# Nanobody mutations against an ABM domain-containing protein

An acidic, largely polar site poses a chemical problem: a binder must displace water from charged groups and offer them adequate partners in return. Here the site spans helices and strands of an ABM domain-containing protein from Eisenbacteria bacterium, and the binder is a nanobody (VHH). Every structure and outcome below is computed, and none rests on a measurement.

Target sequence: MLVIVWEFVVKPERSEDFESLYREDGAWAELFRESPGFVSTTLMKDLKLPLRYMVADRWTSEEAFEEFKRSHAERYQALDLRCQRFTERETELGRFDFVH

Starting nanobody: QVQLVESGGGPVEAGGSLRLSCAASGRTDSILTMAWFRQAPGKEREFLSVLRWRTGTTSIADSVKGRFTMSRDPAKITVYLQMNGLKPEDTAVYYCAAARTRYSDNNGRAEDYDDWGQGTQVTVSS

Predicted starting complex, target first:
Amino acid sequence: MLVIVWEFVVKPERSEDFESLYREDGAWAELFRESPGFVSTTLMKDLKLPLRYMVADRWTSEEAFEEFKRSHAERYQALDLRCQRFTERETELGRFDFVH
Amino acid sequence: QVQLVESGGGPVEAGGSLRLSCAASGRTDSILTMAWFRQAPGKEREFLSVLRWRTGTTSIADSVKGRFTMSRDPAKITVYLQMNGLKPEDTAVYYCAAARTRYSDNNGRAEDYDDWGQGTQVTVSS
Repeated sequence: MLVIVWEFVVKPERSEDFESLYREDGAWAELFRESPGFVSTTLMKDLKLPLRYMVADRWTSEEAFEEFKRSHAERYQALDLRCQRFTERETELGRFDFVH
Repeated sequence: QVQLVESGGGPVEAGGSLRLSCAASGRTDSILTMAWFRQAPGKEREFLSVLRWRTGTTSIADSVKGRFTMSRDPAKITVYLQMNGLKPEDTAVYYCAAARTRYSDNNGRAEDYDDWGQGTQVTVSS
């Protein structure tokens, strides 16, 4: 099972816009659920830095995520472009496998 | 973890054109931005252009605006720098760079980049 971890720093006063897209029932989750390989997305807000967020996306495999990006390329890019208006920076921190 | 290989450098006469290529391999799925820098002898690395991978949008440094353009091949993880109207002062080693972080201000600093190519020499004769 793949986990992709993201860090975001959100622009001042845009947290509600950002959260509407990235929360577990938001726009990203709606798009991801079209793939049978999507498991879940989790949005976490930093307790000390009010504009800093972490996102953990869970997929059945790295192959499933890459297939989603190919099959939904235009919609993925359009939503990504829309989301960029709300962030100062975005970083993929890493990709992980669960250790059981 | 990302390997970058530049090509297309070489000698060229003033007023001429070159197209540089940078091919990425390895963990390329996490690349959010790619950029071109150059370094002339005795000078600091100079930012030239950046491409945001997901949208294909580019930004060009003022010093080369109108002469240089950056592009990508959407079928490959490859970016290009088209250089027209070359001058002797364009003589430098040209570097490709890649980053996992996208900044709203266009990633203009060398410190913003995680991976670098070995560079390709461009020499412009008068």

Numbering runs sequentially along each chain, without an antibody scheme. At the start, the binder's CDR3 pairs backbone to backbone with the target strand from E88 to E92. CDR1 lies against target W6, E90, E92 and R95, and CDR2 meets the helix carrying target Y76 and D80. All mutations are in the binder. Each candidate is made from, and compared with, the working design, meaning the best so far.

## 1. T55→S/R100→K/R102→Y

With T55→S/R100→K/R102→Y, predicted association with the target improves. In CDR3, Y102 gives up the arginine's contacts with target Q84 and T87 and its salt bridge to E90, but retains the backbone pairing. K100 still pairs with target E92 and adds packing on T91. In CDR2, S55 only grazes the helix, while R52 gains a hydrogen bond to target Q84. No single mutation can be credited, and all three enter the working design.

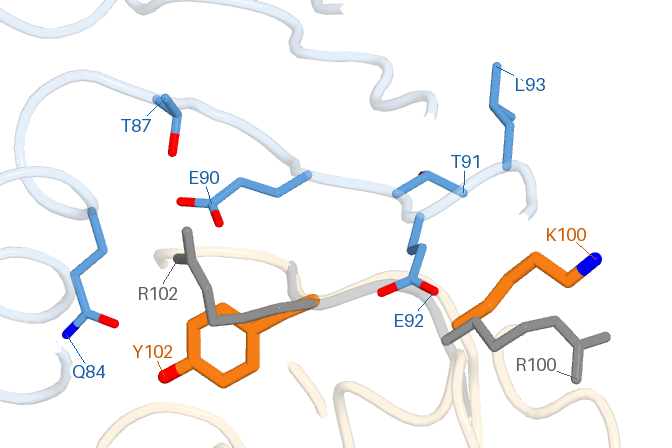
R102→Y and R100→K near target Q84, T87 and E90 to L93, with old side chains gray, new ones orange and target residues blue. Here and below, any dashes link polar atoms that lie close in one sampled model; the description keeps to bonds found in a majority of the models.

## 2. D29→G/S30→R/R52→L

D29→G/S30→R/R52→L likely makes a much poorer binder than the working design. No reliable complex emerges, so only the former contacts can be read. In CDR1, D29 forms a salt bridge with target R95 and S30 rests on E92. In CDR2, R52 bridges target D80 and E90. Leucine cannot compensate these carboxylates, which may contribute to the result.

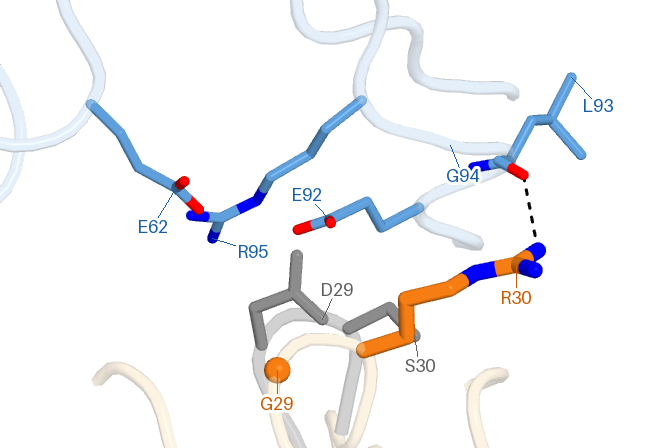
D29→G and S30→R beside target E62 and E92 to R95.

## 3. R54→H/Y102→R

R54→H/Y102→R is a predicted loss for binding. H54 in CDR2 gives up the salt bridge to target D80 and hydrogen-bonds to K69 and E92 instead. The restored R102 bridges target D80 and E90, but binder R52 loses its bridge to E90. The two arginines may compete for the same acids, so an added cation need not bring a net gain.

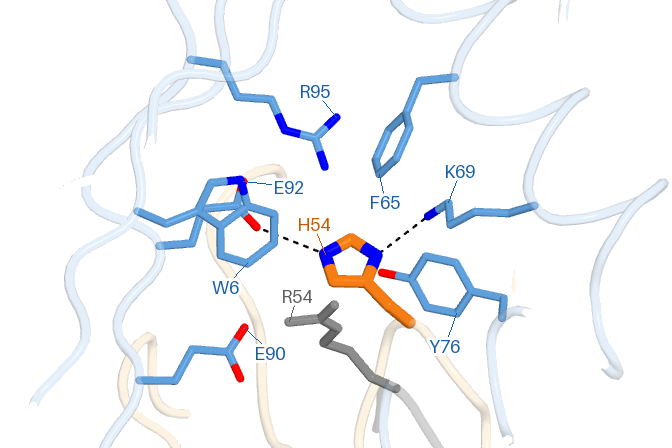
R54→H among target W6, K69, Y76, E90 and E92.

## 4. K100→L/T101→H

Set against the working design, the K100→L/T101→H variant is predicted to bind far less well. Its placement on the target is unresolved. Both positions belong to the paired stretch of CDR3, where K100 meets target T91 and E92, and T101 packs on R89 and hydrogen-bonds to T91. Replacing a small, strand-favoring threonine with an imidazole ring could disturb this fit.

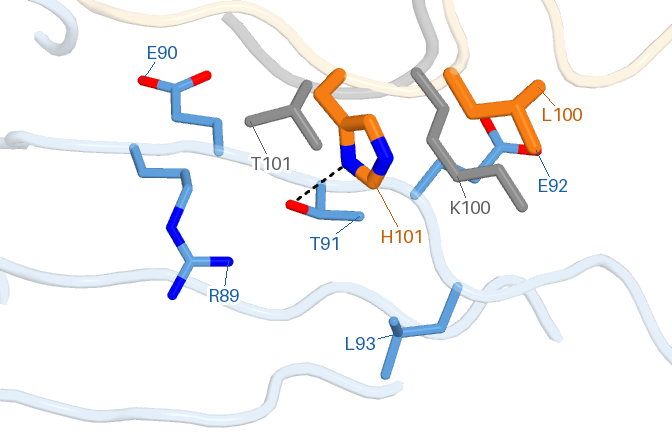
K100→L and T101→H along target R89 to L93.

## 5. S30→F/R52→T

With S30→F/R52→T, modelled association deteriorates sharply. There is no dependable structure to inspect. Phenylalanine puts a nonpolar ring where S30 meets target E92, and threonine is too short and uncharged to replace R52 at target D80, E90 and Q84. As in candidate 2, both positions change together, so their effects cannot be separated.

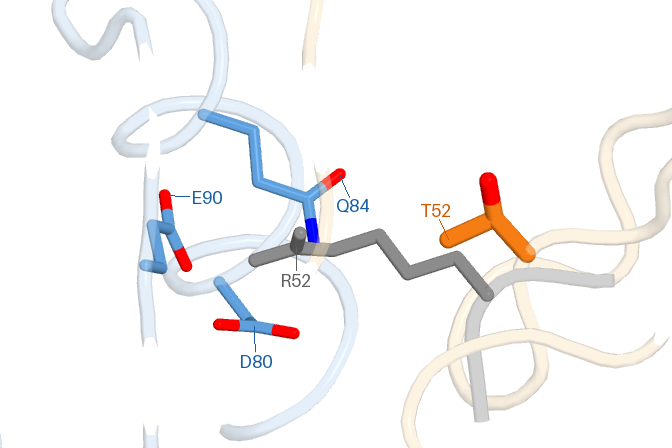
R52→T facing target D80, Q84 and E90.

## 6. R54→K/Y102→L/Y103→F

R54→K/Y102→L/Y103→F is expected to give a much weaker binder. The prediction settles on no trustworthy arrangement. Beforehand, R54 touches target W6, Y76 and D80, Y102 pairs with the E90 backbone, and Y103 packs on R89. Lysine preserves the charge and phenylalanine the ring, and the former contacts do not reveal which mutation is responsible.

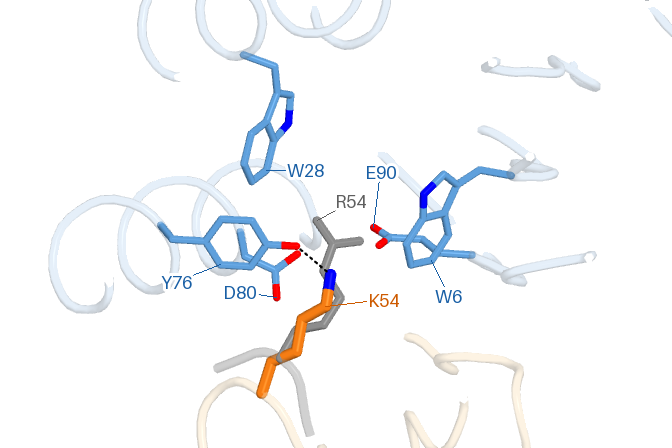
R54→K near target W6, W28, Y76, D80 and E90.

## 7. L32→R/Y103→D

L32→R/Y103→D is a large computed loss for binding. The binder cannot be positioned with confidence. Opposite charges might seem attractive here, since L32 in CDR1 lies on target E90 and Y103 on R89. Both contacts involve packing, however, and L32 also covers target W6. Charged replacements may cost more in desolvation than they return.

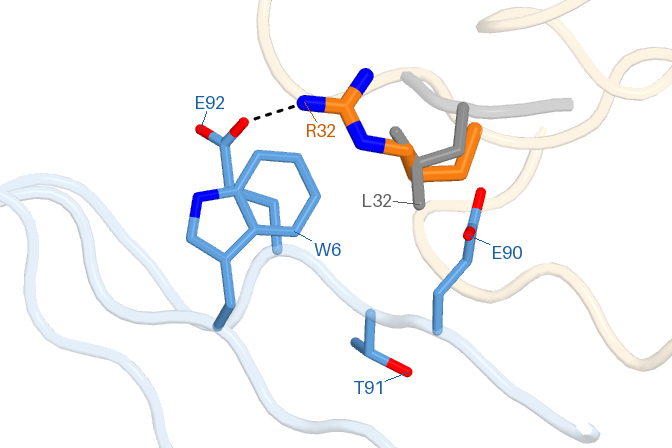
L32→R beside target W6 and E90 to E92.

## 8. R54→D/Y102→S

The R54→D/Y102→S variant is predicted to be markedly inferior to the working design in binding. D54 finds a salt bridge with target K69 but loses W6 and D80, and binder R52 loses its hydrogen bond to Q84. S102 maintains the backbone pairing. Reversing a charge near target D80 and E90 is a plausible cause, though the tyrosine's removal may also matter.

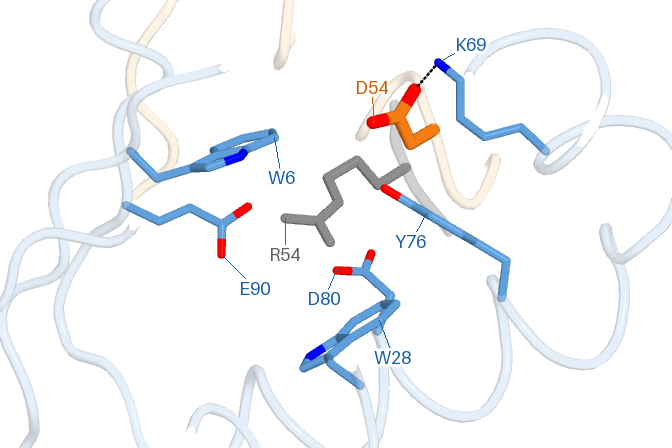
R54→D among target W6, K69, Y76, D80 and E90.

## 9. R54→K/A110→V

With R54→K/A110→V, predicted association improves greatly. K54 packs on target W6, Y76 and D80, and its salt bridge goes to E90, whereas the arginine's went to D80. A flexible hydrocarbon chain ending in a compact charge appears to suit this mixed aromatic and acidic pocket. V110 in CDR3 has no persistent target contact, although an indirect effect remains possible.

Both mutations are carried forward. The loss in candidate 6, which also contains K54, now seems more likely to stem from its CDR3 mutations.

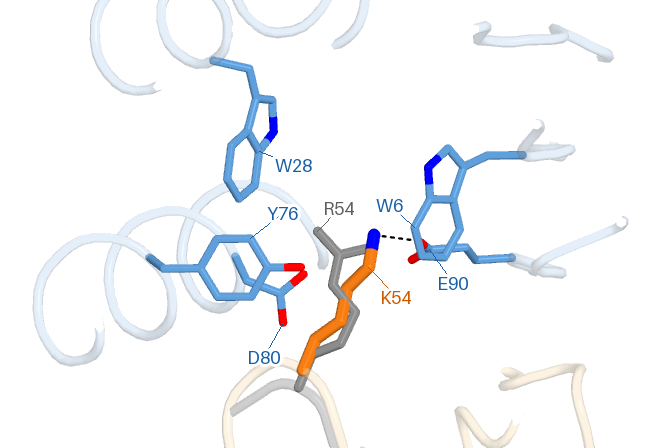
R54→K with target W6, W28, Y76, D80 and E90.

## 10. S30→G/S55→H/Y103→T

S30→G/S55→H/Y103→T likely yields a far poorer binder. In the working design, S55 now hydrogen-bonds to target D80. H55 loses those bonds, despite packing along the helix and bonding to Q84. G30 gains a backbone hydrogen bond to target E92 and T103 still touches R89, but binder D29 loses its backbone bond to R95. The new contacts apparently do not compensate for those displaced.

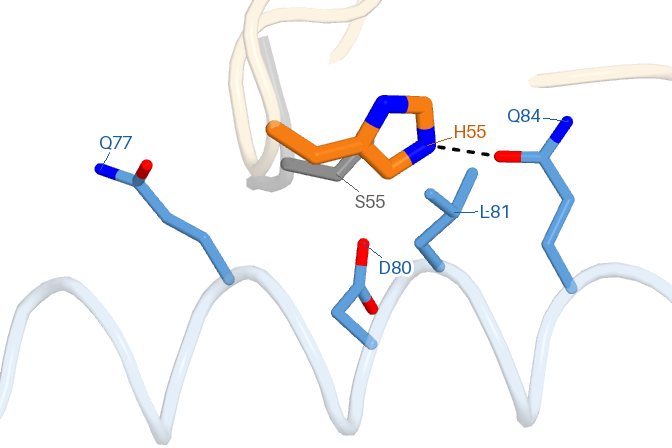
S55→H against target Q77, D80, L81 and Q84.

## 11. L32→W/T101→K

L32→W/T101→K is a substantial predicted loss for binding. No credible binding geometry is obtained. Tryptophan may be too large for the space L32 occupies at target E90. Lysine removes the T101 hydroxyl that bonds to target T91 and brings positive charge near R89. Either mutation could be responsible.

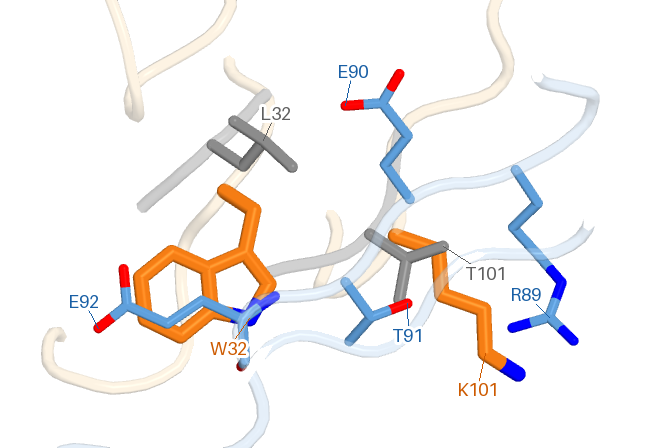
L32→W and T101→K beside target R89 to E92.

## 12. D29→T/L32→F/T57→R

Compared with the working design, the D29→T/L32→F/T57→R variant has inferior computed binding. F32 packs on target W6, E90 and E92, and R57 in CDR2 reaches L81 and Q84. T29 escapes the repulsion from target E62 but loses R95, while binder R52, K54 and S55 each lose a contact with the helix. The larger side chains may gain packing at the expense of their neighbors.

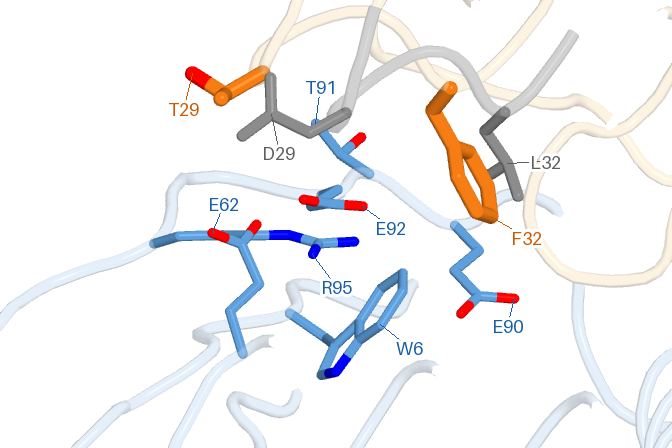
D29→T and L32→F near target W6, E62, E90, E92 and R95.

## 13. K100→Q/Y103→F

With K100→Q/Y103→F, association is predicted to deteriorate considerably. Q100 retains the backbone pairing with target E92 but no longer packs on T91, and F103 stays on R89. The modest contact changes do not explain so large an effect. The lost positive charge near an acidic strand may matter, as may the tyrosine hydroxyl, which candidate 6 also lacks.

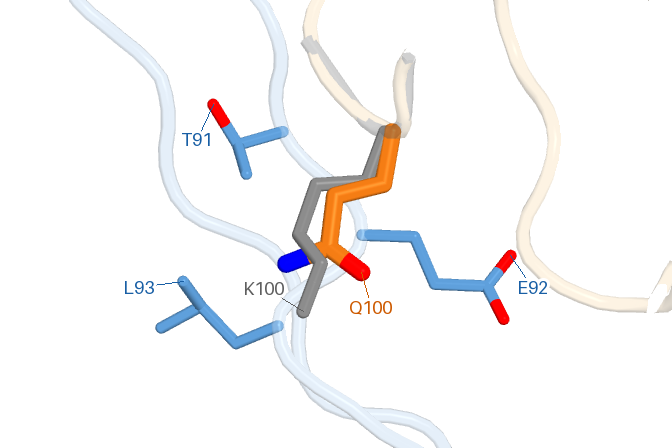
K100→Q beside target T91, E92 and L93.

## 14. K54→D/S55→G

K54→D/S55→G likely gives a poorer binder. D54 trades the salt bridge with target E90 for one with K69 and sits close to the like-charged E92. G55 loses target D80 and bonds through its backbone to Q77. Together with candidate 8, this suggests that target K69 is a less useful partner than the nearby acids.

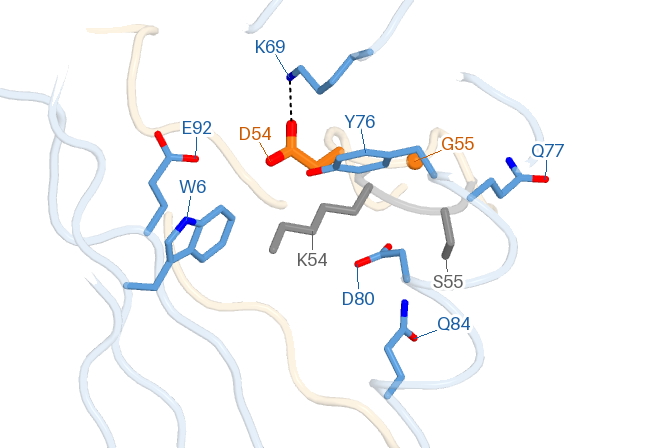
K54→D and S55→G among target W6, K69, Y76, Q77, D80 and E92.

## 15. S30→Y/K54→W

S30→Y/K54→W is a large modelled loss for binding. Both rings find surfaces to pack on: Y30 on target E92 and R95, and W54 on K69, Y76 and D80. The lysine's salt bridge to target E90 disappears, however. Covering charged groups with aromatic rings seems a poor substitute for pairing them.

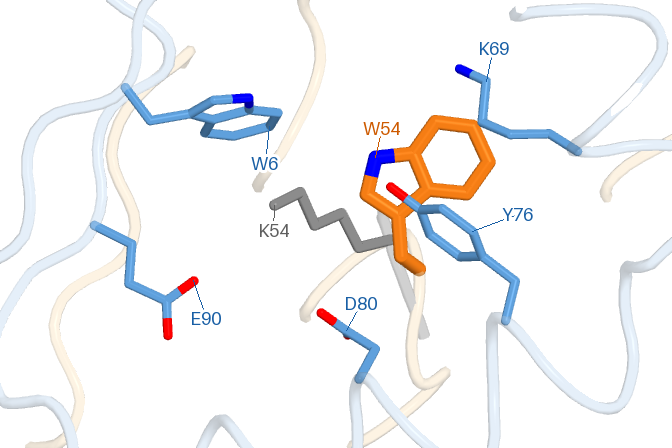
K54→W near target W6, K69, Y76, D80 and E90.

## 16. L32→R/K54→R/S104→R

Against the working design, the L32→R/K54→R/S104→R variant is predicted to be far inferior in binding. It adopts no well-defined position on the target. Arginine replaces the leucine on target E90, the lysine bridging that acid, and the small CDR3 serine that hydrogen-bonds at target T87 and E88. Crowding may outweigh any attraction to the acidic surface.

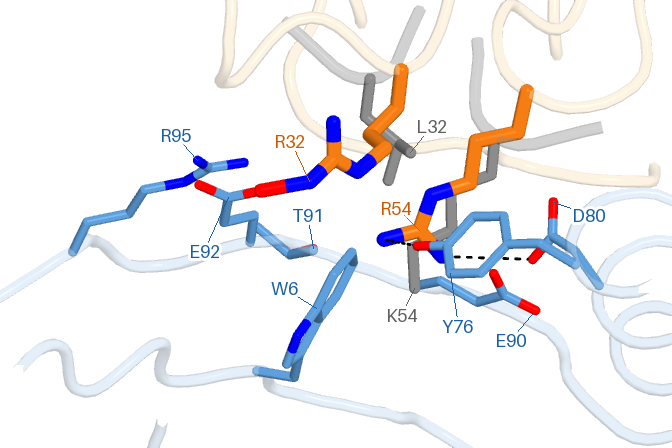
L32→R and K54→R around target W6, Y76, D80, E90 and E92.

## 17. S30→D/L32→N

With S30→D/L32→N, computed association deteriorates. N32 packs on target W6 and hydrogen-bonds to the E90 backbone, while D30 only brushes E92 and L93. Binder K54 switches its salt bridge from target E90 to D80, and R52 loses its hydrogen bond to Q84. An added acid near target E92 and a polar amide against W6 are both plausible costs.

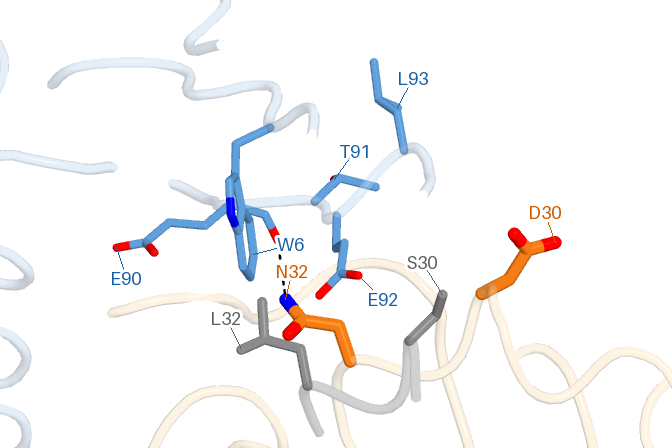
S30→D and L32→N near target W6 and E90 to L93.

## 18. D29→S/L32→V

D29→S/L32→V likely makes a better binder. S29 replaces the repulsion from target E62 with a hydrogen bond and preserves the backbone bond to R95. V32 packs on target W6 in place of E90, matching one nonpolar surface to another. Binder S30 gains a hydrogen bond to target E92, and K54 now bridges D80 as well as E90. The two mutations are not tested separately, and both join the working design.

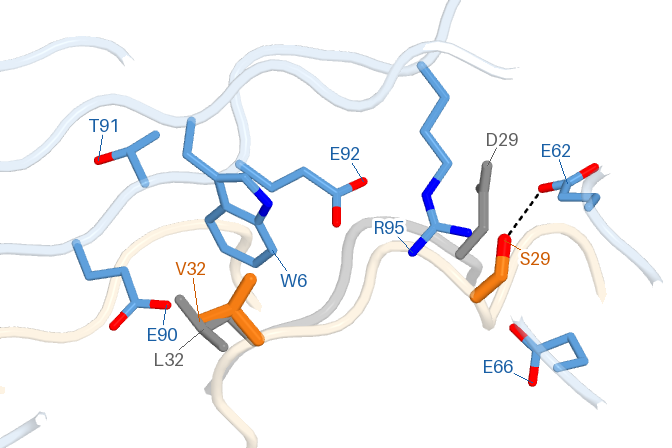
D29→S and L32→V with target W6, E62, E90, E92 and R95.

## 19. S29→E/T101→K

S29→E/T101→K is a predicted loss for binding. E29 retains the backbone bond to target R95 and touches E66, but again places negative charge beside E62. K101 packs on target R89 and T91 without the threonine's hydrogen bond. Binder R27 gains a salt bridge to target E62, which apparently does not offset these changes.

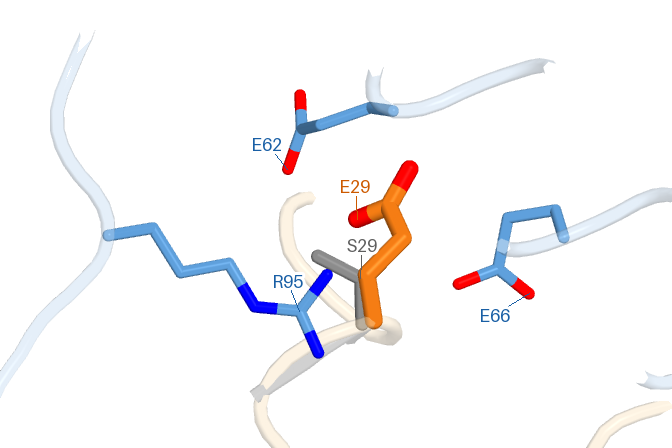
S29→E near target E62, E66 and R95.

## What the target favors

The best design overall is candidate 18, which carries D29→S/L32→V/R54→K/T55→S/R100→K/R102→Y/A110→V. Its interface is modelled with confidence, and its predicted binding is far better than that of the starting nanobody.

Final nanobody: QVQLVESGGGPVEAGGSLRLSCAASGRTSSIVTMAWFRQAPGKEREFLSVLRWKSGTTSIADSVKGRFTMSRDPAKITVYLQMNGLKPEDTAVYYCAAAKTYYSDNNGRVEDYDDWGQGTQVTVSS

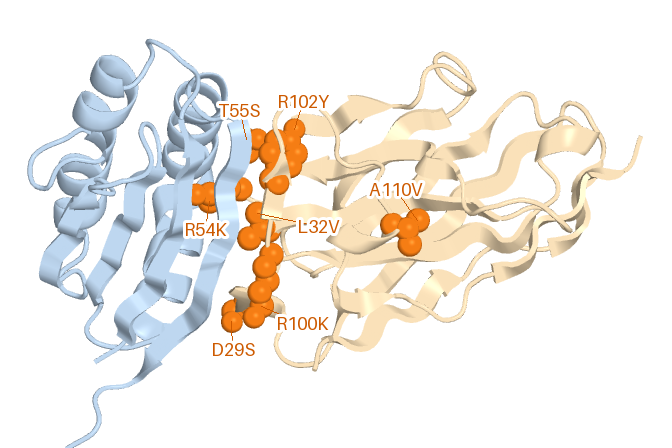
The whole final complex, with the target pale blue, the binder pale orange and side chains that differ from the start as orange spheres.

Because every candidate combines mutations, preferences at single positions remain inferences. The predictions favor a CDR3 whose backbone at K100, Y102 and S104 pairs with target E92, E90 and E88. Between these residues, they favor a threonine at 101 that bonds to target T91 and a tyrosine at 103 that rests on R89.

In CDR2, they favor long cationic side chains, R52 and K54, directed at target D80 and E90, with the lysine also packing on Y76. Small hydroxyl-bearing residues at 55 and 57 meet the helix around target Q84, and framework R72 bonds to Q77. In CDR1, serines at 29 and 30 hydrogen-bond to target E62 and E92, and a compact hydrophobic residue at 32 covers W6.

The predictions disfavor acids at binder positions 29, 30 and 54, bulky or charged residues at 30 and 32, and replacement of R52, T101 or Y103. Positive charge appears most useful where it reaches a target carboxylate without crowding its neighbors or disturbing the strand pairing.